The target is the ATP synthase epsilon chain from a Paracoccaceae bacterium.

Target sequence: MHFDLVSPEKSVASIEVDAVDLPGVEGDMTAMDGHLPMLTSLRPGFVKARVGGDETRYVVAGGFVEITADSVTVLADEVFPEEEFTTPVLDDLVSRLEETASTKEMQEKDKAEKRLGDAISLRSQISH

Starting nanobody, numbered sequentially along the chain: DVQLQESGGGSVQAGGSLTLSCTASGLTNGNFLAGWYRQAPGKERELIATIFKAGGTMYKDSVQGRFIITRDNTGDNTKSTVTLQMNRLKPEDTAVYYCNTRDLSRFEPTWGQGTRVTVSS

The predicted pose of the binder on its target:
């Protein structure tokens, strides 16, 4: 299937893959050939592209995904290849999300705090 | 080259409606992603609505239920019009609105020049 990963500024990946693991807001999911059409939001997390026995990982700071029978297109707010997602980069992301949550009220604050929590949990998932 | 022309900006009172339009020309196929972004004074540009190549639409929470993105690929697929219908406008919606379209086979997207929307209370 064809996998596109884009940010507002550029295309980060445009490749043929066997499967893509996605951090959906309603739960982790895997897209592969013959997947039912789906449209969902992404939480901060890893997008993993699998080709043969190899896996390429990207960190997204949220975004949207469209899945079809033969394609996956991710439009992410921010994208980092795994090798670029270091502790300082994560700390900066967390700091910005903390500031956003502090400016929100009621239901918007709850959503911002959940996004912040998802980003914080990435610290235990970076293999560095 | 893909060329974009944005229109429909202006001033409106809170509770009003506006329709923004973005006409893309020079397209070589229908395999593209389009979106509307906005930038309020002193803020970073943010994505508010997108329409994917298969026609799926997604919105930021701040505009969900008030804004509608549509796309019409009329003609011979060399032109596309992406529309943003904005309803129940709020002063917080005041910004410069940008259309973005991209051929997913290209590394960089095409941006419009922006159209100003002012919502007065």

All structures and outcomes here are computed predictions, and none has been measured in the laboratory.

The first trial, p.Phe52His + p.Ala54Thr in the binder's CDR2, gives much lower predicted affinity. Phe52 originally lies against target Leu39, Phe64, Val65, Glu66, Thr73 and Leu75, while the backbone of binder Ala54 hydrogen-bonds to target Glu66. The variant cannot be placed reliably. A polar imidazole may suit this largely hydrophobic patch poorly, and the starting sequence remains the working design.

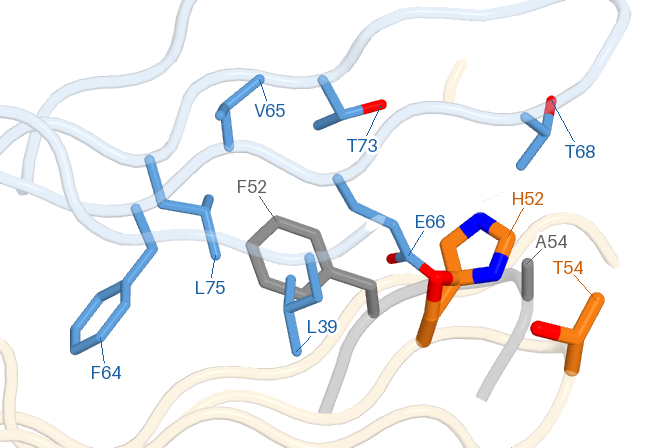
Substitutions p.Phe52His + p.Ala54Thr near target Phe64 and Glu66, with old side chains gray, new ones orange and target residues blue. These views use one predicted model apiece and draw its polar contacts as dashes; the text counts only contacts that most of the models share.

Next, p.Thr50Phe + p.Gly56Leu is computed to be unfavorable. Leu56 keeps the backbone hydrogen bond to target Glu66 and adds packing there and on Leu39. However, binder positions 47, 50 and 52 all lose contact with target Phe64, suggesting that the added bulk disturbs a close fit.

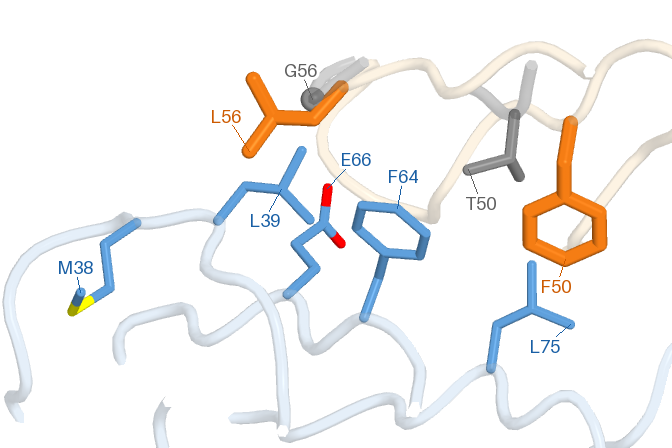
Substitutions p.Thr50Phe + p.Gly56Leu beside target Leu39, Phe64, Glu66 and Leu75.

The pair p.Phe52Ser + p.Gly56Asn is predicted to be very harmful. No dependable binding arrangement emerges, so the new contacts are unknown. Serine is probably too small and polar to replace the buried ring, though the loss of glycine could also matter.

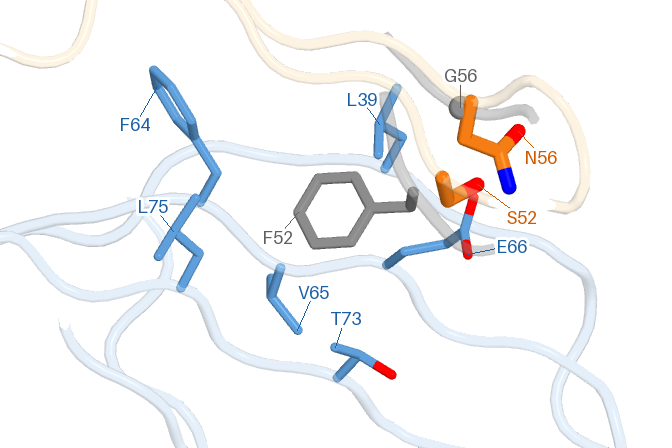
Substitutions p.Phe52Ser + p.Gly56Asn laid onto the earlier design's pose, near target Leu39, Phe64 and Glu66.

In CDR3, p.Arg102Tyr + p.Leu104Asp leaves predicted affinity about the same. Arg102 hydrogen-bonds to the target backbone at Ser7, Pro8 and Lys10, whereas tyrosine bonds to Ser11; both rest on target Val6. Asp104 gives up leucine's contacts with target Asp4 and Thr73, and binder Trp111 gains a bond to the target's Pro8 backbone. Gains and losses may cancel, and neither substitution is kept.

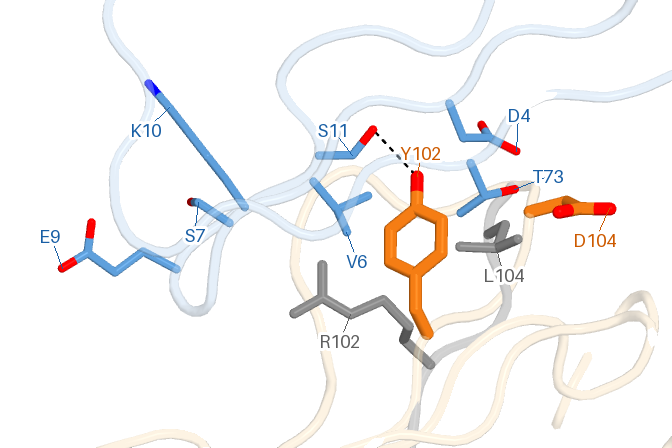
Substitutions p.Arg102Tyr + p.Leu104Asp with target Asp4, Val6, Ser11 and Thr73.

Predicted affinity is lower with p.Leu33Phe + p.Asn100Ser. Leu33 only grazes target Val6 and Leu75, and phenylalanine settles against both, while Ser100 loses asparagine's faint contact with target Pro8. These contacts do not readily explain the decline.

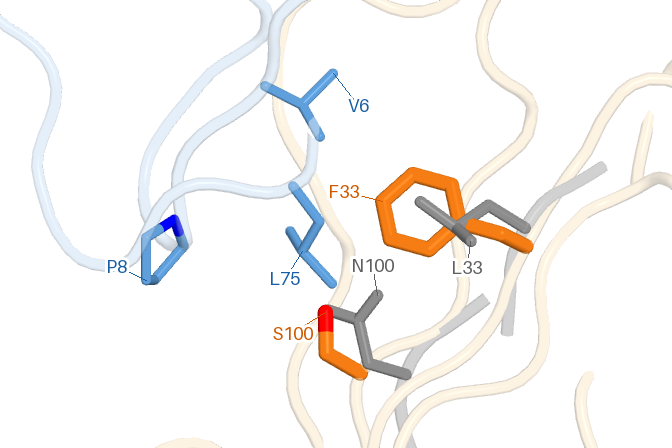
Substitutions p.Leu33Phe + p.Asn100Ser near target Val6, Pro8 and Leu75.

The trial of p.Phe52Met + p.Met58Lys is computed to be strongly unfavorable. In the working design, Met58 spans target Leu39, Thr40, Ser41 and Phe64, extending the patch covered by binder Phe52. The variant has no trustworthy placement, plausibly because it removes a flat ring and brings charge to a nonpolar surface.

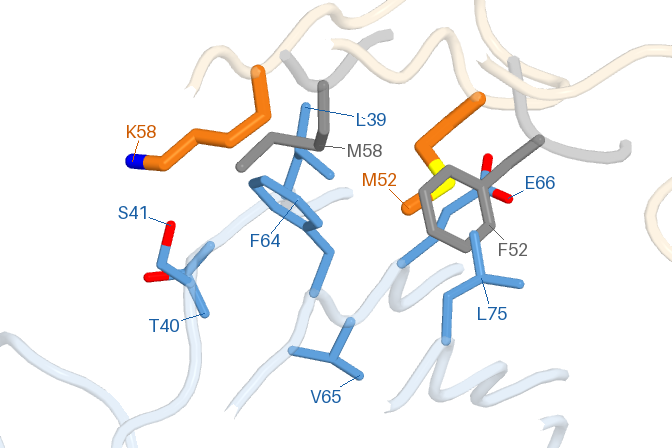
Substitutions p.Phe52Met + p.Met58Lys with target Leu39, Thr40, Ser41 and Phe64.

At the same positions, p.Phe52Leu + p.Met58Glu makes predicted affinity far lower. Leu52 retains only target Glu66, and Glu58 only target Phe64. Packing by the binder's framework residues Leu47 and Trp111 also disappears. The shrunken hydrophobic contact is a likely cause, but the two substitutions cannot be judged separately.

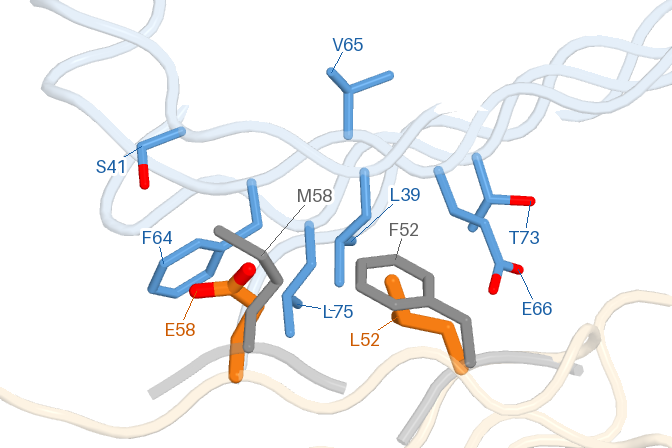
Substitutions p.Phe52Leu + p.Met58Glu beside target Leu39, Phe64 and Glu66.

In CDR3, p.Phe107Arg + p.Pro109Ala is predicted to be helpful. Position 107 keeps its backbone-to-backbone hydrogen bond with target Ser11, and Ala109 merely brushes target Glu9, where proline packed. Nearby, binder Asn100 gains a bond to the target's Pro8 backbone, while binder Arg102 shifts a bond from target Pro8 to Glu9 and leans on Lys10. The loop may fit this edge of the target more comfortably. Both substitutions enter the working design.

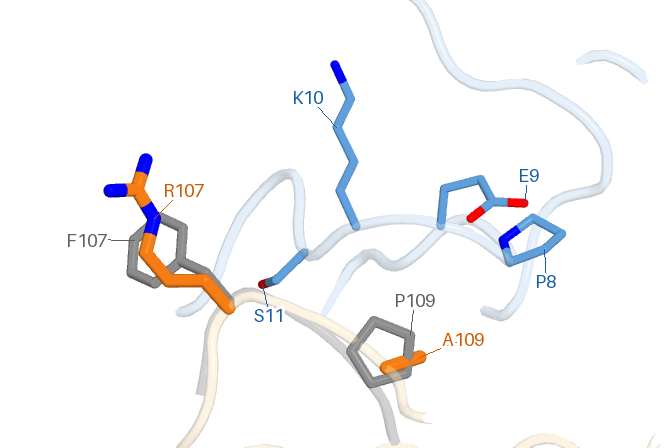
Substitutions p.Phe107Arg + p.Pro109Ala along target Pro8, Glu9, Lys10 and Ser11.

The combination p.Met58Thr + p.Leu104His is computed to be neutral. The shorter Thr58 still meets target Leu39 and Phe64 but no longer Thr40 or Ser41. His104 adds a hydrogen bond to target Asp4, and binder Phe32 gains packing, perhaps offsetting contacts lost by binder Leu47 and Thr50. The working design is unchanged.

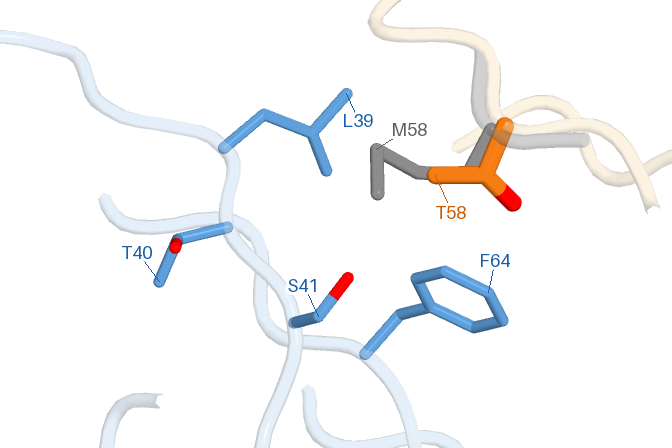
Substitution p.Met58Thr with target Leu39, Thr40, Ser41 and Phe64.

With p.Lys53Pro + p.Arg102His, predicted affinity is higher. Position 53 only skims the target before and after. His102 preserves packing on target Val6 and Lys10 and hydrogen-bonds to the backbone of Ser7 and Pro8. Binder Leu33 and Ala54 gain packing on target Val6 and Glu66, respectively, and binder Arg107 now uses its side chain to bond to the target's Ser11 backbone. Proline may stiffen CDR2, or the compact histidine may fit better. Both are carried forward.

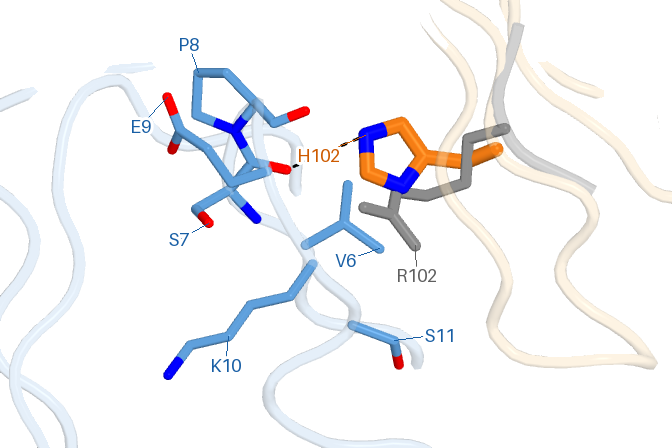
Substitution p.Arg102His near target Val6, Ser7, Pro8 and Lys10.

The pair p.Phe52Ile + p.His102Ile is predicted to be severely harmful, and the variant's position on the target is uncertain. Isoleucine offers neither the flat face that Phe52 lays on the patch around target Phe64 nor the hydrogen bonds that His102 makes to the target backbone, so both sites may suffer.

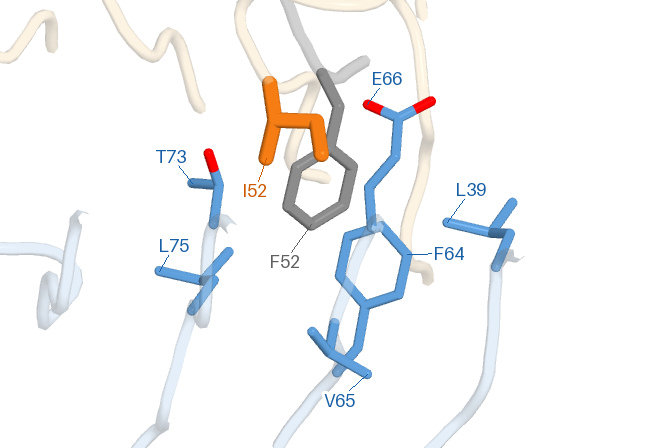
Substitution p.Phe52Ile among target Leu39, Phe64, Val65 and Leu75.

Next, p.Gly30Asn + p.Thr57Ile is predicted to be harmless, without benefit. Position 30 makes no lasting contact in either form, and position 57 stays at the fringe of target Leu39. Their peripheral location probably explains the tolerance, despite some rearranged packing elsewhere. Neither is retained.

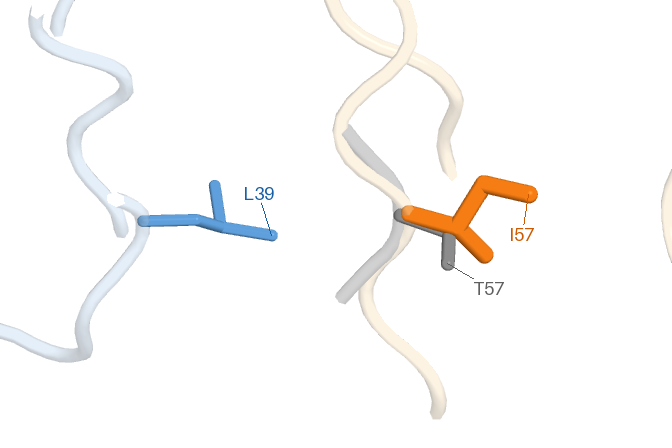
Substitution p.Thr57Ile beside target Leu39.

Predicted affinity is much lower for p.Leu33Val + p.Phe52Tyr. Val33 no longer reaches target Val6. Tyr52 gains a hydrogen bond to the backbone of target Phe64 but loses target Leu39 and Leu75. Accommodating the hydroxyl may cost more in packing than the bond repays.

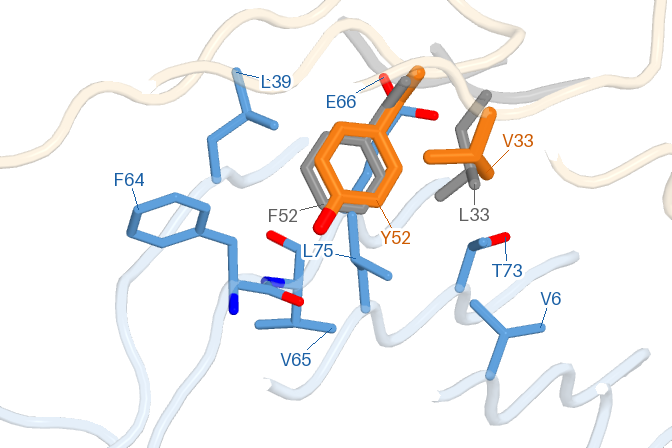
Substitutions p.Leu33Val + p.Phe52Tyr with target Val6, Leu39, Phe64 and Leu75.

The trial of p.Phe52Met + p.His102Tyr is computed to be highly unfavorable. Met52 misses target Leu39 and Phe64. Tyr102 bonds to the target backbone at Ser11 instead of Ser7 and Pro8, and binder Asn100 loses its bond to target Pro8. Tyr102 was tolerated earlier, so Met52 is the likelier culprit, although the surrounding sequence has since changed.

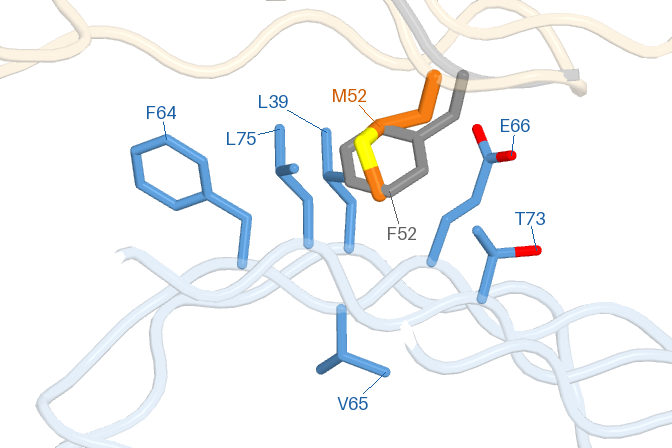
Substitution p.Phe52Met near target Leu39, Phe64, Glu66 and Leu75.

Combining p.Phe52Tyr + p.His102Phe is predicted to be very harmful. Tyr52 again bonds to the backbone of target Phe64, this time losing Val65 and Leu75. Phe102 rests on target Val6, Lys10 and Ser11 but cannot make histidine's hydrogen bonds. Either change could contribute.

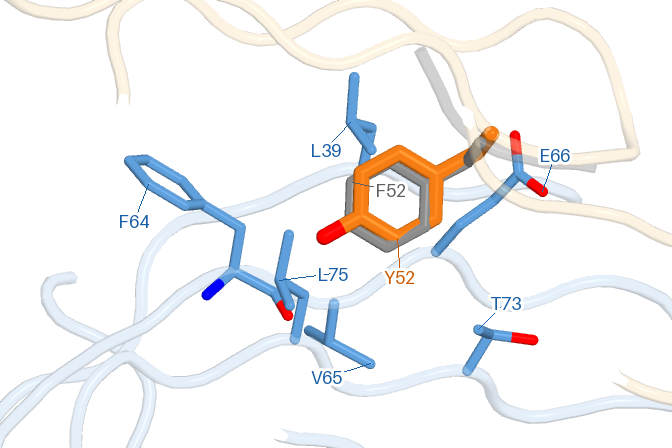
Substitution p.Phe52Tyr among target Phe64, Val65 and Leu75.

With p.His102Ile + p.Arg107Thr, predicted affinity is lower. Ile102 keeps only the contact with target Val6. Thr107 pairs its backbone with target Ser11 but lacks arginine's side-chain bonds there and its reach to Ser14. Lost polar contacts are a plausible cause. The decline is milder than when Ile102 accompanied Ile52, which again hints at the importance of binder Phe52.

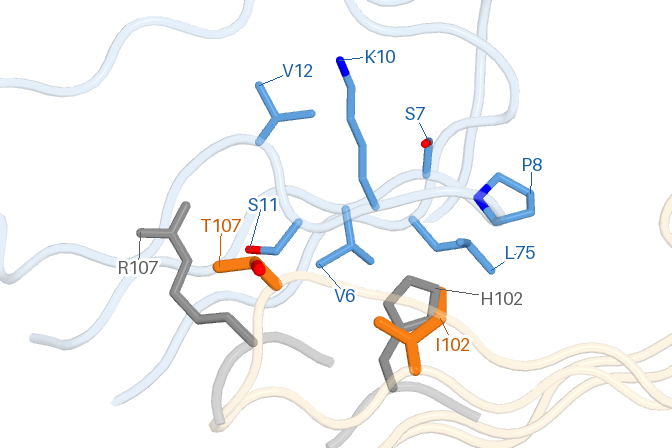
Substitutions p.His102Ile + p.Arg107Thr along target Val6, Ser7, Pro8 and Ser11.

The best design overall carries p.Lys53Pro + p.Arg102His + p.Phe107Arg + p.Pro109Ala. Its predicted affinity is much higher than that of the starting nanobody, and its interface is modelled with confidence.

Final sequence: DVQLQESGGGSVQAGGSLTLSCTASGLTNGNFLAGWYRQAPGKERELIATIFPAGGTMYKDSVQGRFIITRDNTGDNTKSTVTLQMNRLKPEDTAVYYCNTHDLSRREATWGQGTRVTVSS

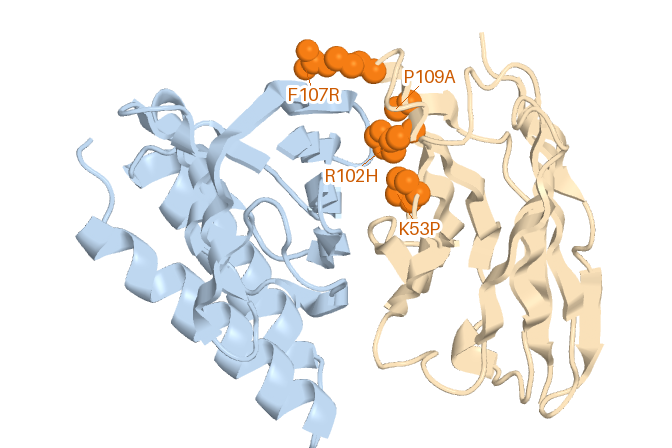
The final complex, with the target pale blue, the binder pale orange and side chains that differ from the start as orange spheres.

Against this target, the predictions favor a binder that covers the hydrophobic patch at target Leu39, Phe64 and Leu75 with Phe52, supported by binder Leu47, Thr50 and Met58. Threonine at 58 is tolerated in the one pairing tried. Small binder residues at 54 to 56 present their backbone to target Glu66. In the framework, Tyr37 and Trp111 rest on target Pro8, and binder Asp61 forms a salt bridge with target Lys111.

Along target Val6 to Ser11, the predictions favor CDR3 side chains that can hydrogen-bond to exposed backbone: Asn100, His102 and Arg107. The gains belong to pairs, His102 with Pro53 and Arg107 with Ala109.

They disfavor added bulk at binder positions 50 and 56 together, the pairing of Phe33 with Ser100, and the tested combinations with a charge at 58 or a nonpolar side chain at 102. Above all, they favor keeping Phe52: although it is never changed alone, every variant that replaces it, even with tyrosine, has far lower predicted affinity.